# Mutating a minibinder against a DUF4440 domain-containing protein

The target was a DUF4440 domain-containing protein.

Target sequence: MKKLPFFLLLALVMGNCQPAPQTSEKETMEKAEQEIRQAEEAFAAMAGREGVPAAFIAFAADSAVLNRNNRIIKGKAAIRDYFAQSTLKNVSLQWAPEFVEASASGDMGYTYGPFRFSAVDTAGQKIEAEGLFHTVWKKQPDGQWKFVYD

Starting binder sequence: ELARMRRILGVLEREVAEVRRQLPGSNIAPKFLADIEKVLGQFKQKIADFKAANPKDPGERAAMAKDVLTYGDRVAIYIEAFHFL

Predicted complex (target, then binder):
């Protein structure tokens, strides 16, 4: 007497109990991670083409926060005023995401990576710095990615 | 001139001390502080050179003072860069 029908029934039952939520979460996270990486790269590219202030204002969410060495700057208007106070000349800020991770919901994530900074003084001598950036991104109601913390 | 240089130095030393305190916990690499300290040291040396030379000709005195103050300006720009980042 062969037990082959029992194994077929068990296989059919297990086939119907697919872990759809985990598969859907992975695809959602991977898509969001790609979109966040692209947003971070577009942000850095705009900073190179149009300058740091314009890029930060364009990519900031309405409620975005900058943390600059324990100085908290809340909202686009305050961020705009903050950059308007800068007297730095020939600013170059270059960065790329080394790491990206998105939430399971695919509507939020964070990046980090190296940055390189330069500017010049009034005598034309360069000032250089480097370090690590950390950026939190959130998908806006219109579907665009904006940073909420930088 | 000398009094002004010393007042500017005092302000910059206090600001560099704040950078020195904050930078180890910041996103900025430690070399940045070393660079600020170097430029601050150069500014101090330039002030000392101006005092020792004590130029008497008004044109020479003005030119030398301007040169000294460019080093102070550079320290200030480093501090501005710290706040930018």
């Amino acid at each position: 007497m062969k037990k082959l029908p029992f194994f077929l029934l068990l296989a059919l039952v297990m086939g119907n109990c697919q872990p759809a939520p985990q598969t859907s979460e992975k695809e959602t996270m991977e898509k969001a991670e790609q979109e966040i990486r692209q947003a971070e790269e577009a942000f850095a590219a705009m900073a190179g083409r149009e300058g740091v202030p314009a890029a930060f204002i364009a990519f900031a969410a309405d409620s975005a926060v900058l943390n600059r060495n324990n100085r908290i700057i809340k909202g686009k208007a305050a961020i705009r005023d903050y950059f308007a106070q800068s007297t730095l000349k020939n600013v170059s800020l270059q960065w790329a995401p080394e790491f990206v991770e998105a939430s399971a919901s695919g509507d939020m994530g964070y990046t980090y990576g190296p940055f390189r900074f330069s500017a010049v003084d009034t005598a034309g001598q360069k000032i250089e710095a480097e370090g690590l950036f950390h950026t939190v991104w959130k998908k806006q109601p219109d579907g665009q990615w904006k940073f909420v913390y930088d | 001139e000398l009094a002004r240089m010393r007042r500017i130095l005092g302000v910059l030393e206090r600001e560099v001390a704040e950078v020195r305190r904050q930078l180890p916990g910041s996103n900025i690499a430690p070399k940045f502080l070393a660079d600020i300290e170097k430029v601050l040291g150069q500014f101090k040396q330039k002030i000392a050179d101006f005092k020792a030379a004590n130029p008497k000709d008004p044109g020479e005195r003005a030119a030398m003072a301007k040169d000294v103050l460019t080093y102070g300006d550079r320290v200030a720009i480093y501090i501005e860069a710290f706040h930018f980042l």

All structures and outcomes described here were predicted by a model rather than measured, and real binding may differ.

## 1. R74K and Y78L

The calculation disfavored R74K with Y78L relative to the starting design, which served as the first reference. In the binder's third helix, Arg74 had formed a salt bridge with target Asp121 and a hydrogen bond with target Gln125. Lysine kept the charge but hardly reached either partner, while Leu78 still rested against target Ile127. The lost arginine contacts were the likelier cause, although the mutations were not separated.

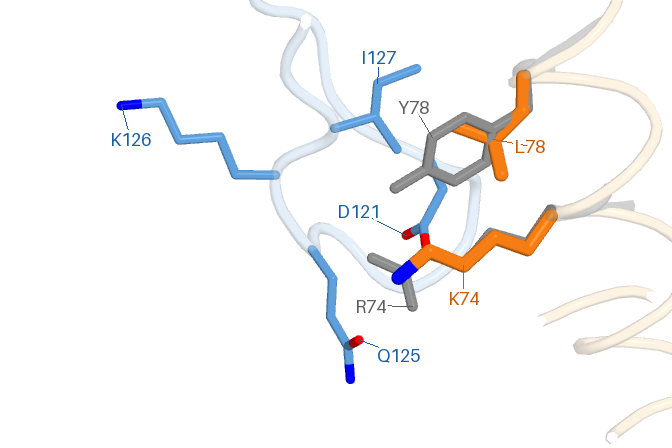
R74K and Y78L near target Asp121, Gln125 and Ile127, with old side chains in gray, new ones in orange and target residues in blue. The close-ups each come from a single predicted structure, whose polar contacts are dashed; a bond that most other predictions lack is treated as absent in the text.

## 2. F84I

F84I, on its own, was disfavored. At the end of the binder's third helix, Phe84 had nestled among target Val52, Phe83, Leu88, Val91 and Phe117. Isoleucine preserved the backbone hydrogen bond to target Arg68 but lay against only Phe83 and Ser86. A short, branched side chain apparently could not fill this hydrophobic pocket as the ring had.

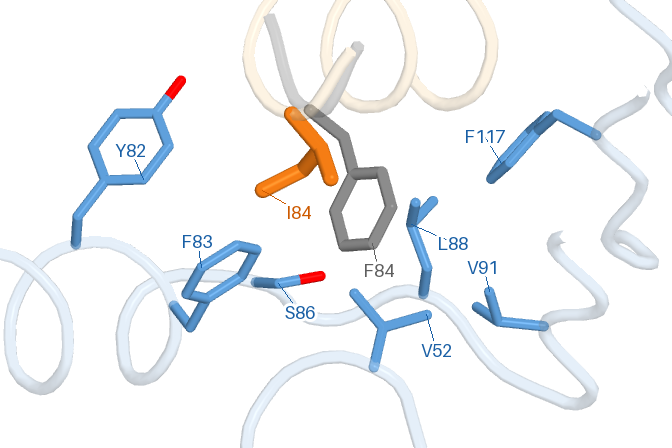
F84I among target Val52, Phe83, Ser86, Leu88, Val91 and Phe117.

## 3. N27S

The calculation was indifferent to N27S, and the reference kept asparagine. This binder loop residue had touched target Leu132 and hydrogen-bonded to its backbone through both side chain and main chain. Serine retained only the main-chain bond, while binder Gln22 gained contacts with target Asn69. The asparagine side chain seemed dispensable, unless those gains masked its loss.

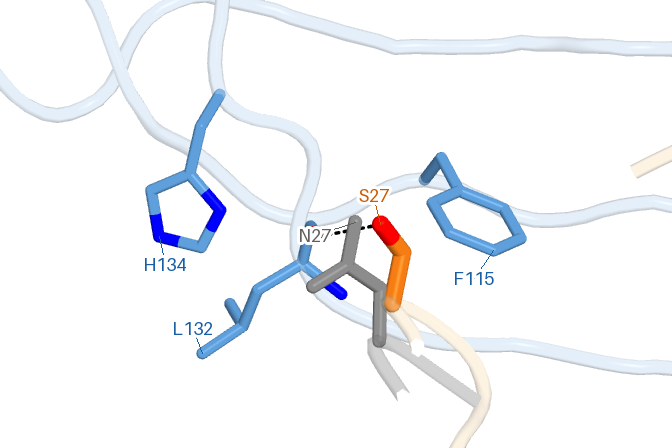
N27S beside target Phe115, Leu132 and His134.

## 4. H83N and F84M

Combining H83N with F84M gave a disfavored variant. Asn83 made the same backbone hydrogen bond to target Tyr82 as histidine had. Met84 reached target Phe83 and Leu88 but gave up Val52, Val91 and Phe117, and binder Leu85 lost its backbone bond to target Arg68. Incomplete filling of the pocket was again the most plausible explanation.

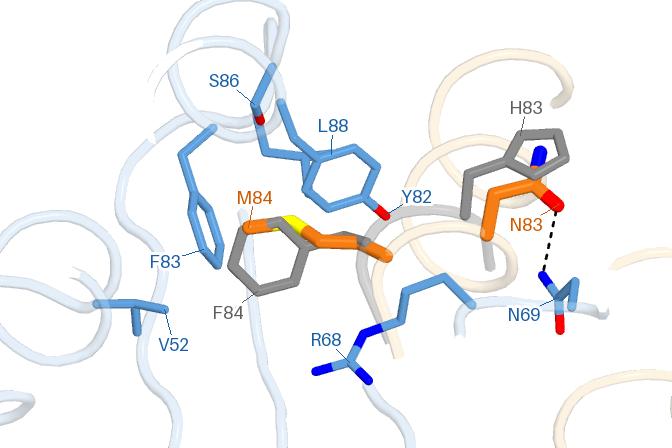
H83N and F84M with target Val52, Arg68, Tyr82, Phe83 and Leu88.

## 5. N27L and E80F

The pair N27L and E80F was strongly disfavored. Leu27 kept the main-chain pairing with target Leu132 but could not supply asparagine's side-chain hydrogen bond. In the third helix, Phe80 leaned on target Leu88, as glutamate had. These modest differences did not explain so large a penalty, and neither polar-to-hydrophobic mutation could be singled out.

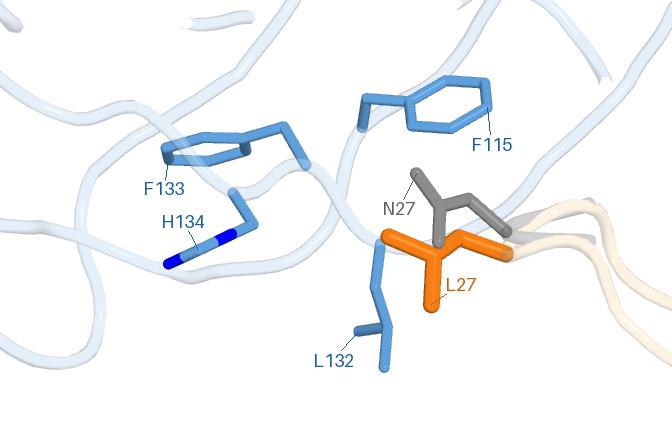
N27L beside target Phe115, Leu132, Phe133 and His134.

## 6. R74Q and L85A

R74Q together with L85A was disfavored by the calculation. Neutral Gln74 replaced the salt bridge to target Asp121 with a hydrogen bond and let go of target Gln125. At the binder's C-terminus, Ala85 still touched target Phe115 and Phe117 but lacked the backbone bond to Arg68. The missing charge, the smaller hydrophobic surface or both may have outweighed new contacts elsewhere with target Asn69 and Ile127.

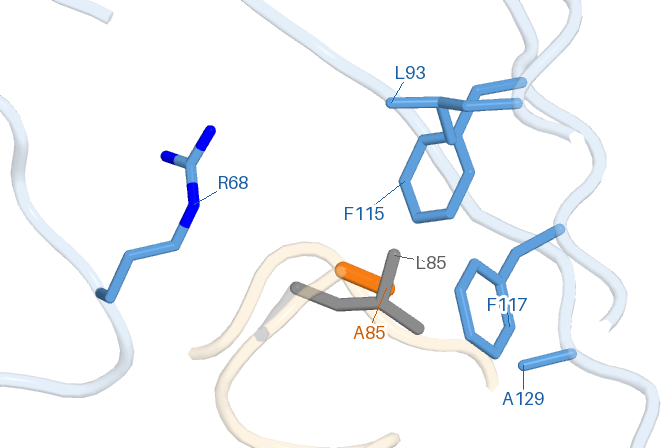
L85A near target Arg68, Leu93, Phe115 and Phe117.

## 7. A29L and I77G

A variant carrying A29L and I77G was neither favored nor disfavored, and was not kept. In the binder loop, Leu29 paired with the backbone of target Glu130 just as alanine had. Gly77 gave up the third-helix isoleucine's packing against target Asp121 and Ile127. That packing seemed to matter little, although the two mutations could have offset each other.

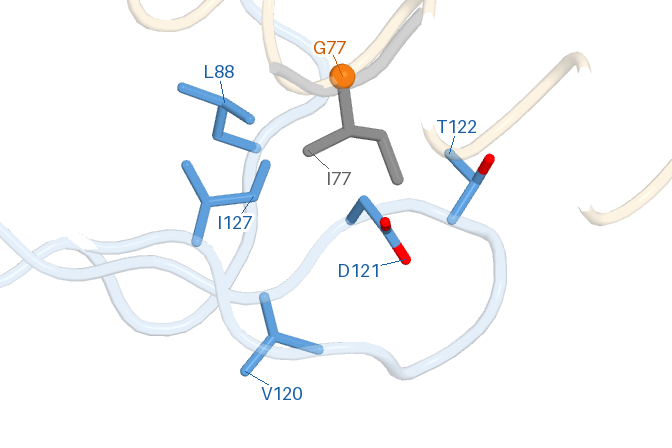
I77G near target Leu88, Asp121 and Ile127.

## 8. I28Y and F84Q

The calculation strongly disfavored I28Y with F84Q. Binder Ile28 had only grazed the target, whereas tyrosine extended from the loop to target Phe115 and Ala129. Gln84, however, retained only target Leu88 among its packing partners, and binder Leu85 lost its bond to target Arg68. A polar amide probably suited the hydrophobic pocket poorly, though Tyr28 may have added to the cost.

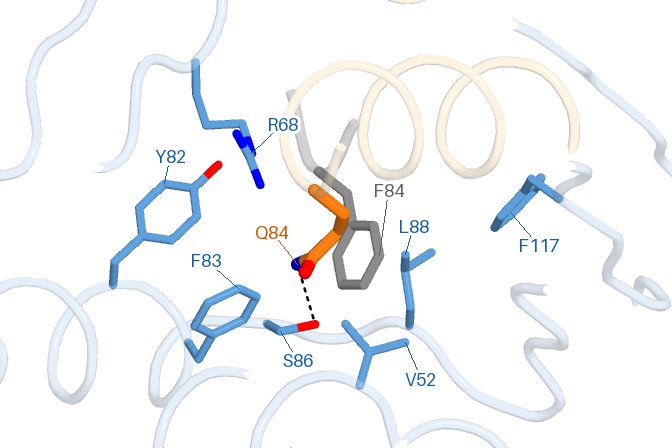
F84Q among target Val52, Arg68, Phe83, Leu88 and Phe117.

## 9. Q22L and F84Y

Q22L with F84Y was favored, and this variant became the reference. Tyr84 preserved all of phenylalanine's contacts and added target Ser86. Tyrosine offers the same flat ring with a polar tip, which plausibly suited a hydrophobic pocket bordered by serine. In the binder's first helix, Leu22 only brushed target Asn69 and Asn70. The contacts pointed toward Tyr84, but its contribution was not isolated.

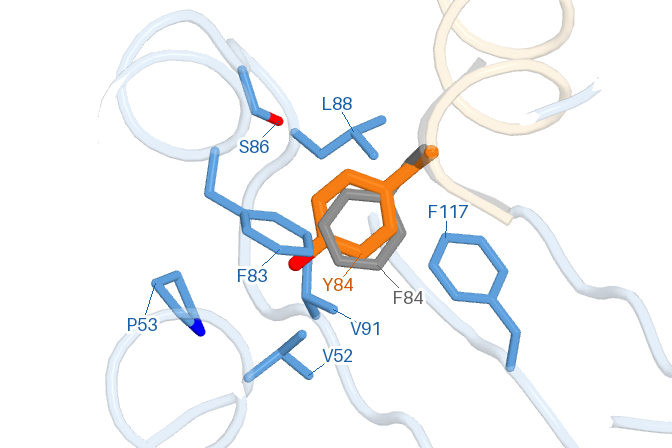
F84Y among target Val52, Phe83, Ser86, Leu88, Val91 and Phe117.

## 10. N27W

N27W came out about level with the new reference and was set aside. Tryptophan maintained the main-chain bond to target Leu132 and reached target His134, at the expense of asparagine's side-chain hydrogen bond. The binder's third helix gained contacts with target Thr122 and Leu88, while its Arg74 lost a bond to the backbone of target Lys126. Extra bulk thus brought no clear predicted benefit.

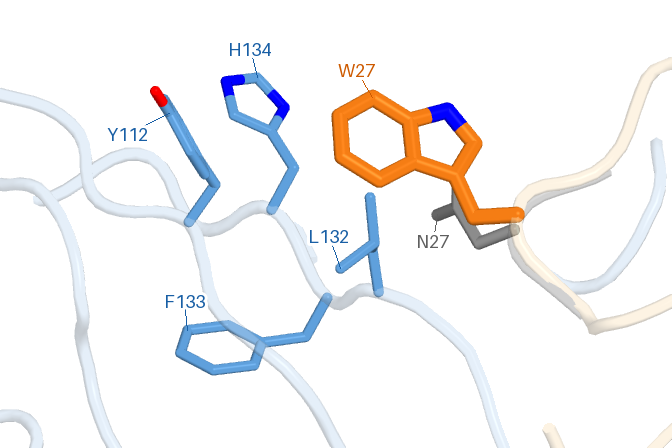
N27W beside target Tyr112, Leu132, Phe133 and His134.

## 11. A29S and Y84L

The combination of A29S and Y84L was disfavored. Ser29 reproduced alanine's contacts with target Glu130. Leu84 held the backbone bond to target Arg68, but of the pocket residues it touched only Phe83. Alongside the isoleucine and methionine variants, this suggested that hydrophobicity alone was insufficient and that the pocket called for an aromatic ring's size and shape.

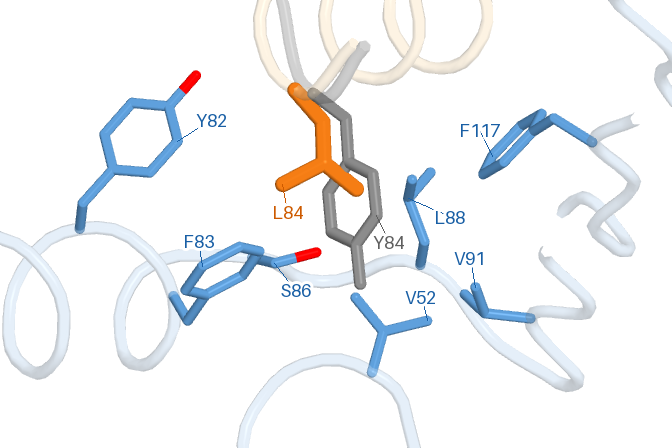
Y84L among target Val52, Phe83, Ser86, Leu88, Val91 and Phe117.

## 12. L85F

The calculation disfavored the single mutation L85F. Phenylalanine kept leucine's contacts with target Arg68, Phe115 and Phe117 and added Leu93. Elsewhere, binder Leu22 and Phe32 gained packing, while Asn27 and Arg74 lost hydrogen bonds to the target backbone. The contacts gave no clear cause, but the larger ring may have fitted this site less comfortably despite touching more of it.

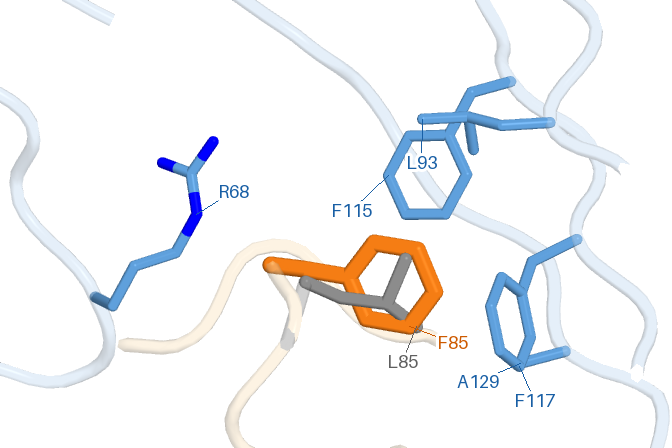
L85F near target Arg68, Leu93, Phe115 and Phe117.

## 13. Y78M

Y78M was favored and joined Q22L and F84Y in the reference. Methionine lay against target Ile127, as tyrosine had, so the differences appeared elsewhere. Binder Phe32 gained target Ile127 and Glu128, and binder Ala81 gained target Leu88. Meanwhile binder Asn27 kept only its main-chain bond to target Leu132, and binder Arg74 stopped packing against target Gln125. The slimmer, flexible methionine may have let neighboring hydrophobic groups settle closer to the target.

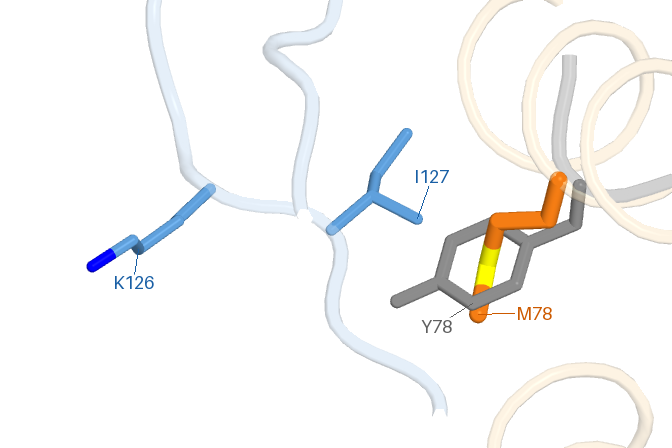
Y78M beside target Lys126 and Ile127.

## 14. F82D

Introducing F82D gave a variant that the calculation disfavored. In the third helix, Phe82 had covered target Asn69 and bonded to it through the binder backbone. Aspartate offered a hydrogen bond but none of the packing, and binder Ala81 lost contact with target Leu88. That bond probably could not repay the loss of the ring and the cost of partly shielding a charge from water.

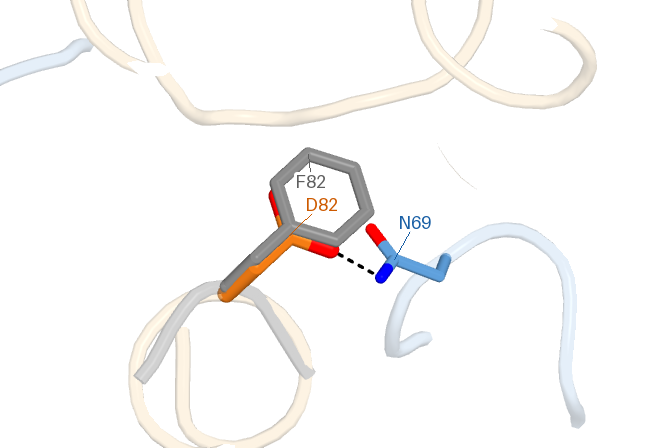
F82D beside target Asn69.

## 15. I28R and F32R

Together, I28R and F32R were strongly disfavored. From the binder's second helix, Phe32 had spanned target Ile127, Glu128 and Ala129, whereas arginine touched only Ala129. Arg28 reached target Leu132, but the main-chain bonds from binder Asn27 and Ala29 to target Leu132 and Glu130 both disappeared. One or both of the long, charged side chains seemed to have pried the loop off the target strand.

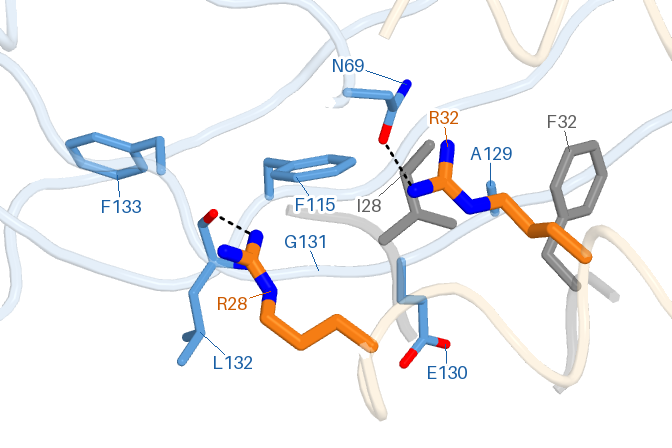
I28R and F32R near target Phe115, Ala129, Glu130, Gly131 and Leu132.

## 16. L85E

L85E was disfavored by the calculation. Glutamate formed a salt bridge with target Arg68 in place of the backbone bond and still touched Phe115, but it lost Phe117 and came close to the negatively charged target Asp150. Repulsion and poorer hydrophobic packing likely outweighed the new ion pair, illustrating why a charge has to suit all its neighbors.

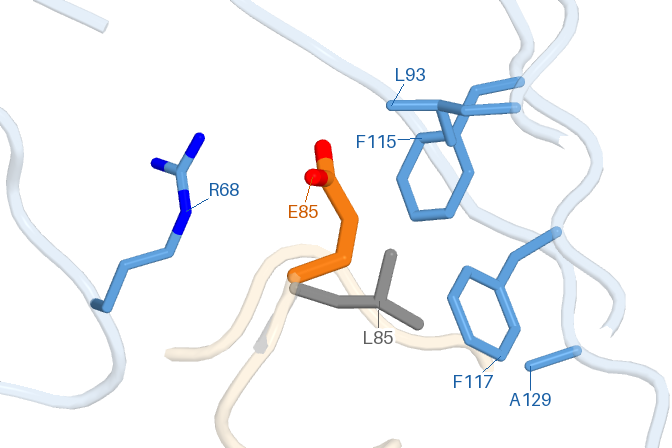
L85E near target Arg68, Leu93, Phe115 and Phe117.

## 17. I28V and I77L

The calculation favored I28V with I77L, and both entered the reference. Val28 remained at the fringe of the interface, while Leu77 kept target Asp121 and released Ile127. New contacts arose between binder Asn27, Glu80 and His83 and target Phe115, Ser86 and Asn69, respectively. These conservative mutations may have eased the overall fit, and leucine generally suits a helix better than isoleucine, but neither could be credited alone.

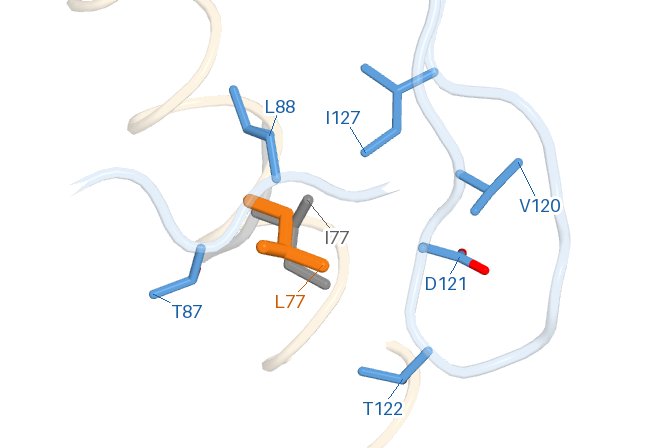
I77L near target Leu88, Asp121, Thr122 and Ile127.

## 18. N27W and L85Y

Pairing N27W with L85Y was strongly disfavored. Trp27 kept its main-chain bond and traded target Phe115 for Leu132, Phe133, His134 and Asp150. Tyr85 exchanged target Phe117 for Leu93, and binder Tyr84 lost target Ser86. Because N27W had been neutral and L85F disfavored in an earlier reference, the ring at position 85 was the likelier problem, perhaps compounded by having two bulky residues near one patch.

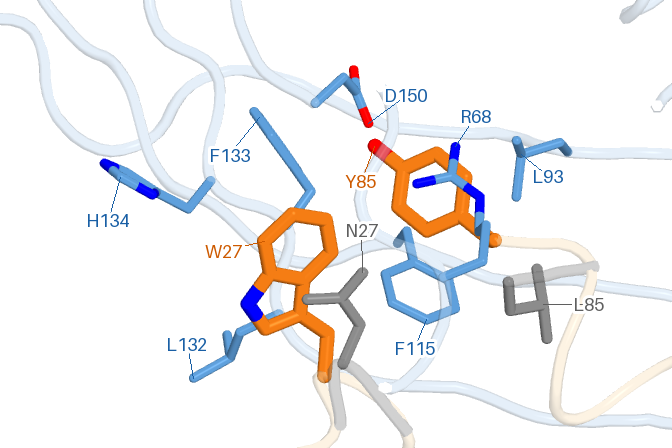
N27W and L85Y with target Leu93, Phe115, Leu132, His134 and Asp150.

## The final design

The best design overall was variant 17, carrying Q22L, I28V, I77L, Y78M and F84Y. The calculation strongly favored it over the start, and its interface was predicted with confidence.

Final sequence: ELARMRRILGVLEREVAEVRRLLPGSNVAPKFLADIEKVLGQFKQKIADFKAANPKDPGERAAMAKDVLTYGDRVALMIEAFHYL

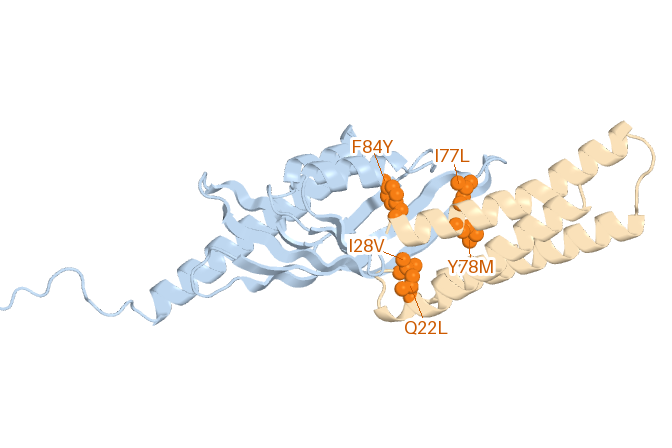
The final complex, with the target in pale blue, the binder in pale orange and side chains that differ from the start as orange spheres.

## What this target wants from a binder

The predictions favored an aromatic anchor at binder position 84, filling the pocket of target Val52, Phe83, Leu88, Val91 and Phe117. Tyrosine also reached Ser86, and every variant without a ring there was disfavored. At binder position 85 they preferred leucine against target Phe115 and Phe117, with smaller, aromatic and acidic replacements all appearing in disfavored variants.

Along the target strand from Ile127 to Leu132, favored designs kept main-chain hydrogen bonds from binder positions 27 and 29, where side-chain identity often mattered little. They also had a compact aliphatic residue at 28 and phenylalanine at 32, and methionine was preferred to tyrosine at 78. Binder Arg74 paired with target Asp121, binder Phe82 covered target Asn69, and in the final design binder Glu80 hydrogen-bonded to the target loop from Ser86 to Leu88. The evidence for positions 28, 32, 74 and 80 came only from paired mutations and was less certain.

The predictions argued against putting charges in place of hydrophobic interface residues, disturbing the loop's backbone pairing, or adding bulk merely to touch more of the target.